Minibinder variants against the spike base protein of the RCAP_Rcc01079 family

The site on this bacterial spike base protein posed the problem of gripping a surface with few large side chains. Its strands and loops were rich in glycine, alanine and valine, with exposed backbone groups and a few aromatic and charged residues among them. A helical binder of 93 residues had to cover the nonpolar parts without leaving polar groups buried and unpaired.

Target sequence: MAASRKPVTDSANATAPASGFAAITPHDSTDLTYVTRGVYVGGAGNIVAVDERNNPVTFTGVTAGTVLPIRVRRINSTSTTATSLVALW

Starting binder: SEEEERVERLEELLERFARKLREKVEDPEKRRQNFRFMFGFMLEQVRELRSKRARRRLIRIIRSILAKLRDFPELREDIDEVERELDRLEAES

Predicted structure:
């Protein structure tokens, strides 16, 4: 957003964008396409999640079947051992 | 079509989720929290599909999974809530 203001006709874009989901490939520098509202964890393990302000947080021992209700921009590959991760946005 | 492929991907996700919810989640309150998040997300997916065929297919898939989860007593009220919303969405399509 180069401009700080939205057009008057931008009310449809003022609502949440269309929701979606995609498999996460953890990577130490590549951000997800969209900041999540949740992360599904298919395989148990640790997760290093990077928040919107670029702060890493480690979730240890996350059990399979967990949906973490977190807003993250990236999942780092280093020290992430959980598998089958799905971004929900 | 893109929406048919999206429904197939959603089915795969929901089936994996339901399997893990049964096999790996032992805490009833955590099971309820995971259920509510995922099925809230699934209802949004139904609302966003434009094709009547795709919407009906996804609704059918969701109902099938809900039926498999009814033996968890802590989920029954939430399952009923999701079923009512599916009825509403189906009537609209």
């Amino acid at each position: 957003m180069a401009a700080s203001r939205k057009p008057v006709t931008d009310s449809a874009n003022a609502t949440a964008p269309a929701s979606g989901f995609a498999a996460i490939t953890p990577h130490d520098s590549t951000d997800l396409t969209y900041v999540t509202r949740g992360v599904y964890v298919g395989g148990a393990g640790n997760i290093v999640a990077v928040d919107e302000r670029n702060n890493p947080v480690t979730f240890t021992g996350v059990t399979a079947g967990t949906v973490l209700p977190i807003r993250v921009r990236r999942i780092n590959s280093t020290s992430t051992t959980a598998t089958s991760l799905v971004a929900l946005w | 079509s893109e929406e048919e492929e999206r429904v197939e991907r959603l089915e795969e996700l929901l089936e994996r989720f339901a399997r893990k919810l049964r096999e790996k989640v032992e805490d009833p309150e955590k099971r309820r929290q995971n259920f509510r998040f995922m099925f809230g997300f699934m209802l949004e997916q139904v609302r966003e599909l434009r094709s009547k065929r795709a919407r009906r297919r996804l609704i059918r898939i969701i109902r099938s999974i809900l039926a498999k989860l009814r033996d968890f007593p802590e989920l029954r009220e939430d399952i009923d809530e999701v079923e009512r919303e599916l009825d509403r969405l189906e009537a609209e399509s």

All structures and effects on binding described here came from computation, and none was measured. In the starting model, the binder's first helix ran from the target's Phe21 past Tyr40, and its second lay across the target's Val67, Leu88, Arg37 and Ser19. Each variant was made from, and compared with, the best design so far, called the template.

Variant 1. F37I had a strongly negative predicted effect. The binder's Phe37, on helix 2, had covered the target's Arg37, Gly38, Val67, Pro69 and Leu88, whereas isoleucine reached only Val67 and Pro69. A flat ring can lie close over a glycine, and the shorter, branched side chain probably could not span this patch.

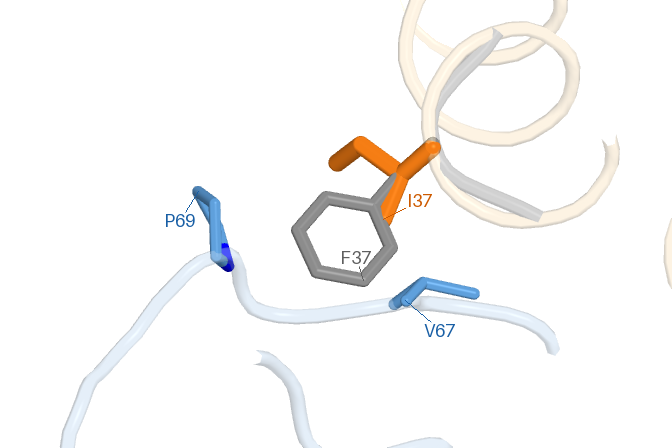
F37I beside the target's Val67 and Pro69, with the old side chain gray, the new one orange and target residues blue. Each close-up shows one of several predicted models, with close polar atoms joined by dashes; the text follows the consensus of the predictions, so the two can differ.

Variant 2. For F41Q, the predicted effect was negative and large. The binder's Phe41, one turn further along helix 2, had rested on the target's Gly20, Phe21 and Leu88. The variant could not be placed reliably, so its contacts were unknown, but a polar amide was plausibly a poor match for that nonpolar surface.

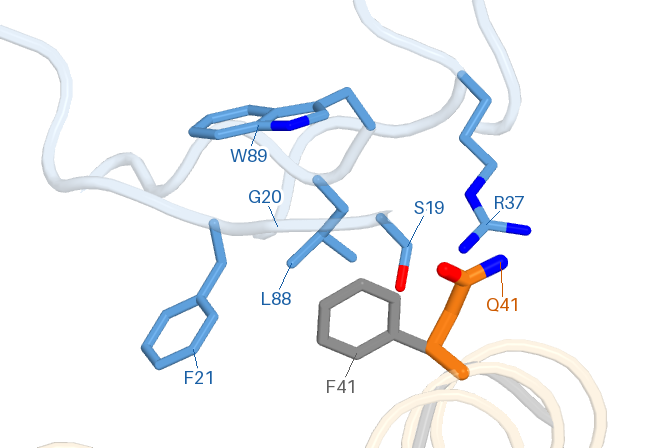
F41Q overlaid on the earlier pose, near the target's Gly20, Phe21 and Leu88.

Variant 3. V25G gave a positive predicted effect and became the template. The binder's Val25, in the loop after helix 1, had touched the target's Gly65. Glycine made no lasting contact, and the binder's Lys24 also left the target's Ala64. These losses did not explain the gain, though glycine may have allowed a more comfortable turn between the helices.

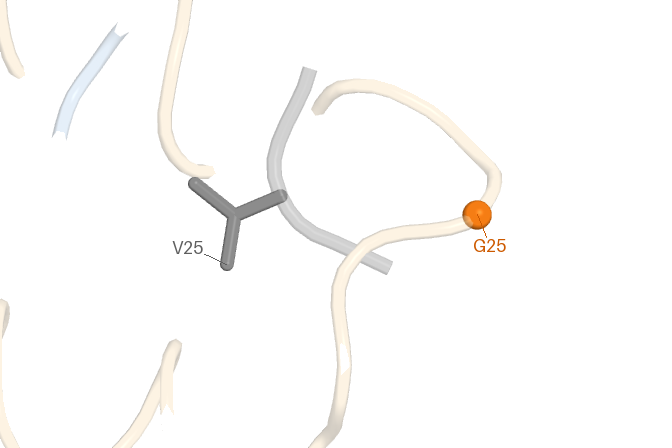
V25G, with no target residue close enough to be drawn.

Variant 4. E26P was neutral in the prediction and was not kept. The binder's Glu26, in the same loop, had only grazed the target's Thr63, and proline formed no persistent contact, so little was at stake at the interface.

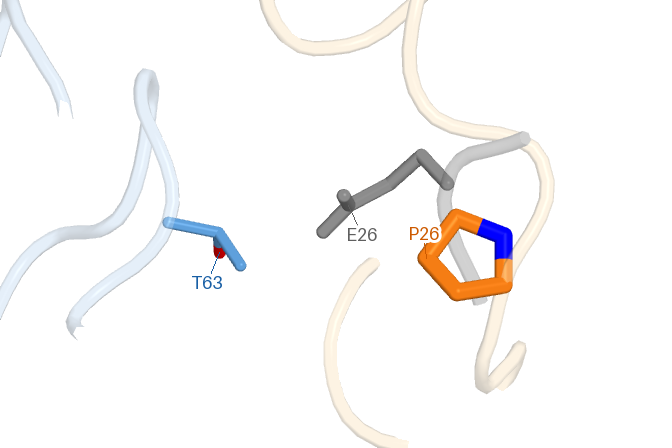
E26P near the target's Thr63.

Variant 5. The predicted effect of R16D+E44D was positive, and both edits entered the template. On helix 1, the binder's Arg16 had merely brushed the target's Tyr40, Ser84 and Val86, while Asp16 hydrogen-bonded to Tyr40, whose hydroxyl suits a carboxylate. On helix 2, Asp44 preserved the salt bridge from Glu44 to the target's Arg37. The binder's Lys20 gained a hydrogen bond to the target's Gly42 backbone, and its Met38 packed against Tyr40. Meanwhile the binder's Arg9 lost its bond to the target's Phe21 backbone, Leu13 left Phe21, and Glu48 lost its bond to the Ser19 side chain. Neither edit could be credited alone.

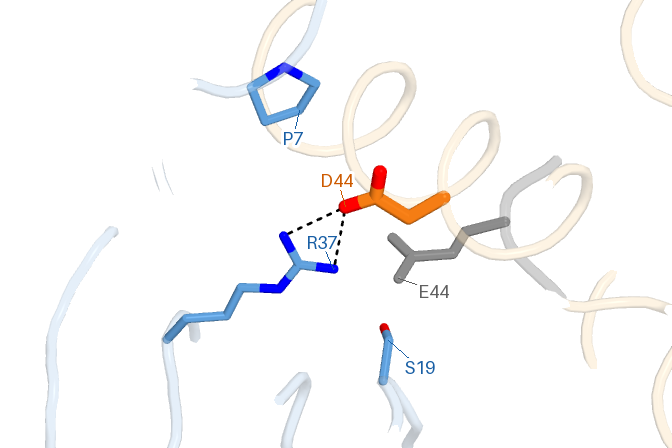
E44D with the target's Arg37, Ser19 and Pro7.

Variant 6. E26P, made on the new template, again left predicted binding unchanged and was set aside. Neither glutamate nor proline held on to the target from this loop position. The binder's Glu48 regained its bond to the target's Ser19 side chain, without evident benefit.

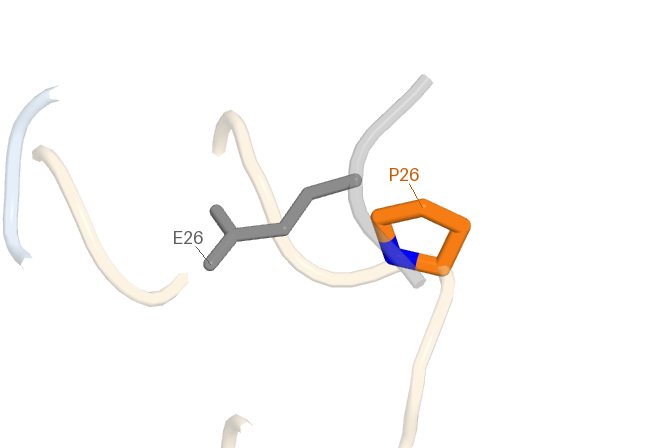
E26P, with no target residue within drawing distance.

Variant 7. With F37T, the predicted effect was negative. Like isoleucine, threonine at binder position 37 kept the target's Val67 and Pro69 but gave up Arg37, Gly38 and Leu88. The binder's Phe41 picked up contact with Arg37, which did not make up the difference. Both replacements pointed to a need for the ring's breadth.

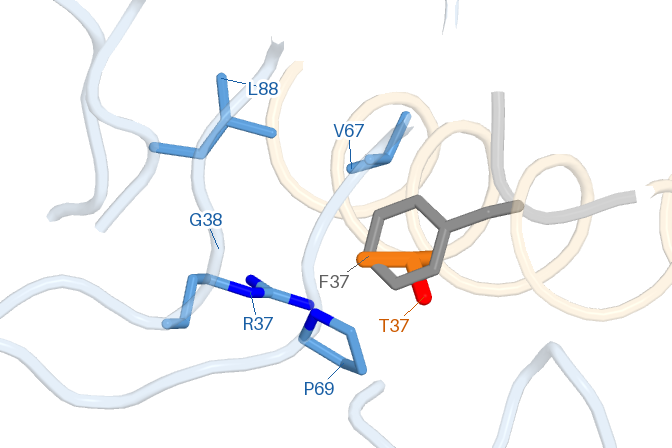
F37T facing the target's Arg37, Gly38, Val67, Pro69 and Leu88.

Variant 8. K20T produced a negative predicted effect. From helix 1, the binder's Lys20 had extended along the target's Ala64 and Gly65 and hydrogen-bonded to the Gly42 backbone. Threonine kept Ala64 and bonded to Tyr40 instead. It was probably too short to serve the Gly42 and Gly65 backbone as lysine had.

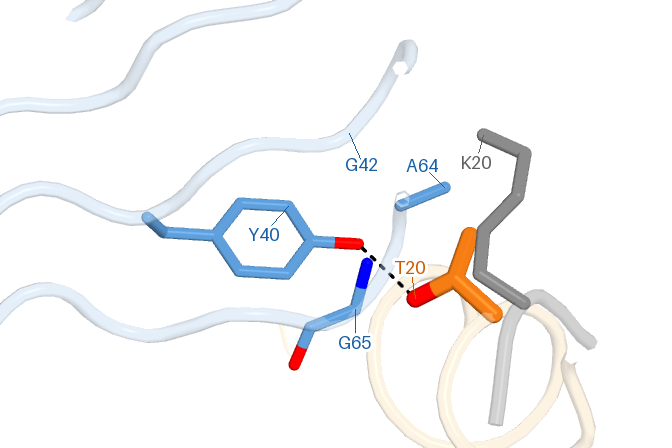
K20T among the target's Tyr40, Gly42, Ala64 and Gly65.

Variant 9. L10F+K20H came out negative in the prediction. The binder's Phe10 lay against the target's Phe21 as Leu10 had, and His20 retained lysine's contacts with Gly42, Ala64 and Gly65. However, the binder's Arg6 lost both its bond to the target's Ser19 backbone and its packing on Phe21. Added bulk at position 10 may have displaced it, but a cost from histidine could not be excluded.

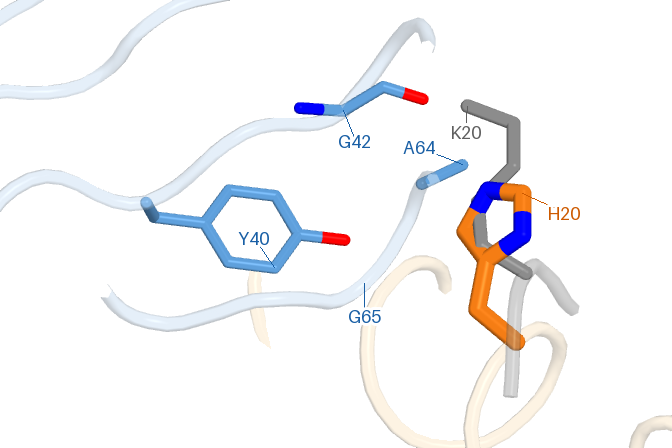
K20H among the target's Tyr40, Gly42, Ala64 and Gly65.

Variant 10. R47Y made no appreciable difference to predicted binding, and the template stood. The pose shifted, but neither arginine nor tyrosine at this helix 2 position engaged the target consistently.

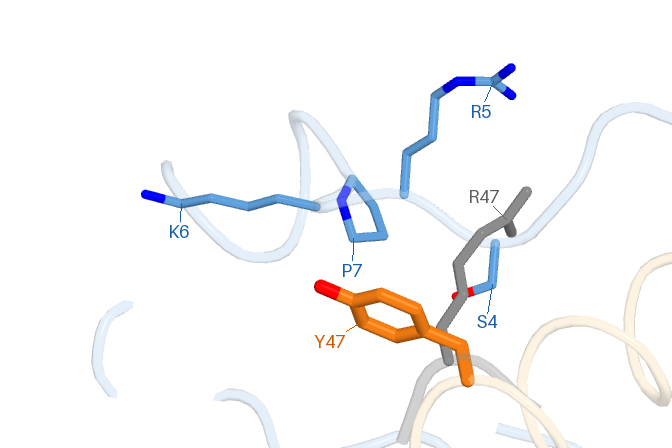
R47Y near the target's Ser4, Arg5, Lys6 and Pro7.

Variant 11. The predicted effect of E81A was negligible, and the edit was dropped. The binder's Glu81, on helix 4, had no stable target contact, and alanine added none, so this charge appeared dispensable.

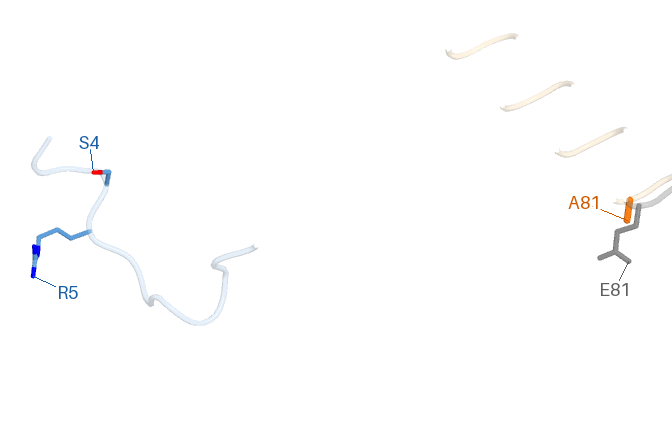
E81A near the target's Ser4 and Arg5.

Variant 12. A large negative predicted effect followed F41D. The binder's Asp41 formed a salt bridge with the target's Arg37 but abandoned the packing on Gly20, Phe21 and Leu88, and the binder's Gln45 lost its bond to Ser19. As with glutamine, a polar group seemed ill suited here, even with a charged partner available.

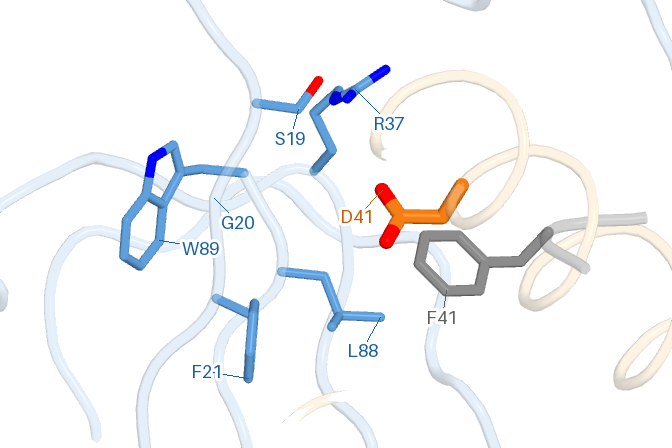
F41D near the target's Gly20, Phe21, Arg37 and Leu88.

Variant 13. L10A had a positive predicted effect and was carried forward. Alanine on helix 1 still touched the target's Phe21, and the binder's Leu13 and Gln45 now packed against that ring too. The binder's Phe41 gained the target's Arg37, while Phe17 lost Val67. The smaller side chain probably let both helices settle around Phe21, a reading consistent with the possible crowding by Phe10.

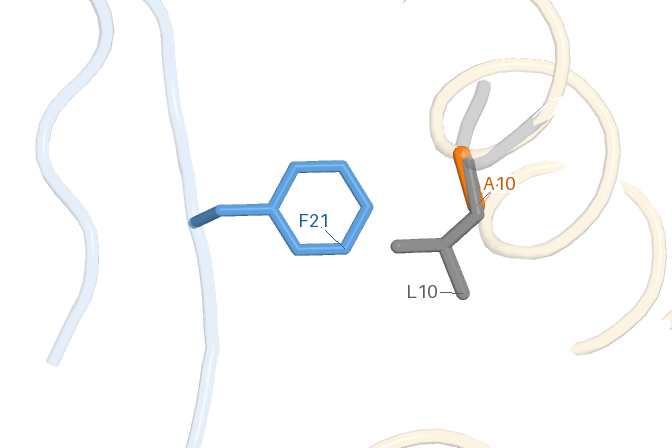
L10A against the target's Phe21.

Variant 14. For N34S the predicted effect was neutral, so asparagine stayed. On helix 2, the binder's Asn34 had packed against the target's Thr66 and hydrogen-bonded to the Val67 backbone. Serine did both and added packing on Val67, suggesting that either small polar residue could pair with this strand.

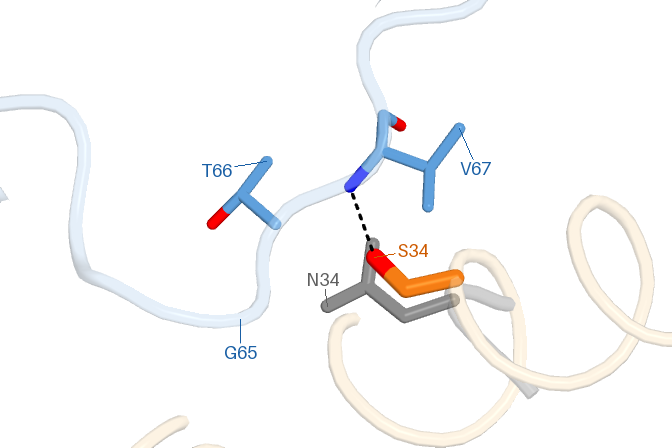
N34S beside the target's Gly65, Thr66 and Val67.

Variant 15. F41V left predicted binding about level and was not adopted. Valine kept only the target's Leu88, giving up Gly20, Phe21 and Arg37. The binder's Arg6 also lost its bond to the Ser19 backbone, and Met38 left Val67. The contacts did not explain this tolerance. Set beside glutamine and aspartate, it suggested that nonpolar character mattered more than a ring, although those edits were made on earlier templates.

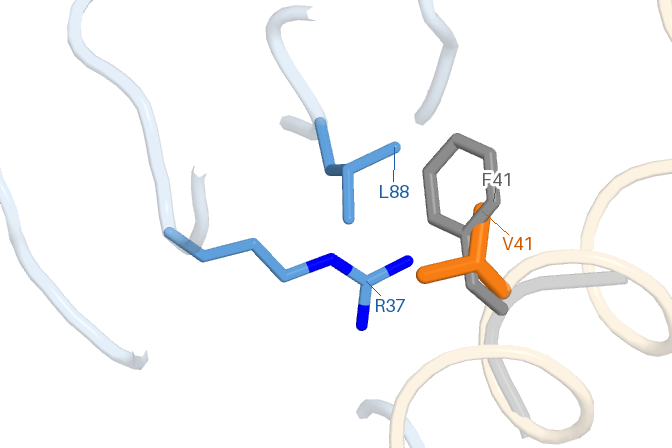
F41V with the target's Arg37 and Leu88.

Variant 16. No clear predicted effect came from R6F+E26Q, and the template was retained. The binder's Phe6 kept arginine's packing on the target's Phe21 but could not bond to the Ser19 backbone. The binder's Glu26, which in this template bonded to the target's Thr63, gave way to a glutamine bonded to the Ala64 backbone. The binder's Gln45 left Phe21. These exchanges were either minor or offset one another.

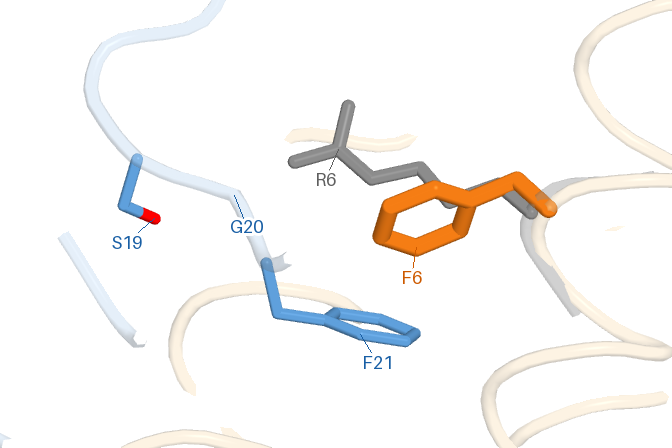
R6F next to the target's Ser19, Gly20 and Phe21.

Variant 17. The predicted effect was negative for F41W+E48T. The binder's Trp41 kept the target's Gly20, Phe21 and Leu88 and bonded to the Trp89 backbone, but lost Arg37. Further along helix 2, Thr48 scarcely reached the target's Ser19, whose backbone Glu48 had hydrogen-bonded. The binder's Leu13 left Val86 and Gln45 left Phe21, while Phe17 regained Val67. The larger ring, the shorter residue 48, or both could have been responsible.

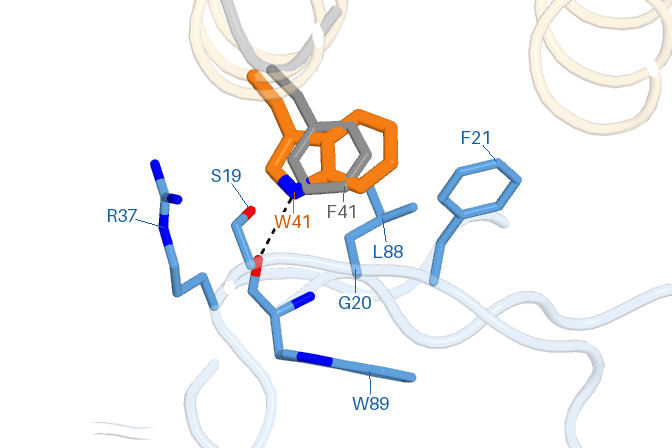
F41W among the target's Gly20, Phe21, Arg37, Leu88 and Trp89.

The best design was variant 13, which carried L10A+R16D+V25G+E44D. Its predicted binding was far better than that of the starting binder, and its interface was modelled with confidence.

Final binder: SEEEERVERAEELLEDFARKLREKGEDPEKRRQNFRFMFGFMLDQVRELRSKRARRRLIRIIRSILAKLRDFPELREDIDEVERELDRLEAES

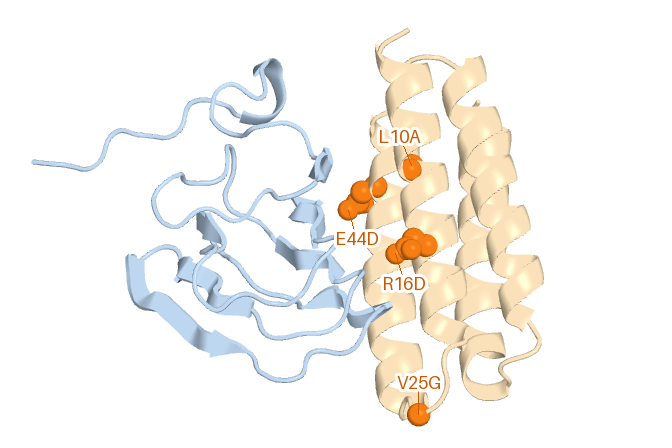
The final complex, with the target pale blue, the binder pale orange and side chains that differ from the start as orange spheres.

For this target, the predictions favored a nonpolar center supplied by helix 2. Binder position 37 did best with phenylalanine spread over the target's Gly38, Val67, Pro69 and Leu88, and position 41 with a nonpolar side chain, phenylalanine or valine, against Leu88. Around the target's Phe21 they favored a small residue at binder position 10, with Leu13 and Gln45 packing alongside. Glycine was preferred to valine at binder loop position 25.

At the rim, the favored design placed the binder's long Lys20 at the target's Gly42 backbone, Asp16 at Tyr40 and Asp44 at Arg37, the two aspartates having been tested only together. Asparagine or serine at binder position 34 served the Val67 backbone. The binder's Glu48 held the Ser19 backbone, although its additional bond to that side chain came and went without tracking the outcome. Binder positions 26, 47 and 81 tolerated the edits tried. The predictions argued against shorter branched residues at binder positions 20 and 37, and against polar or charged ones at 41, even when they offered a new salt bridge.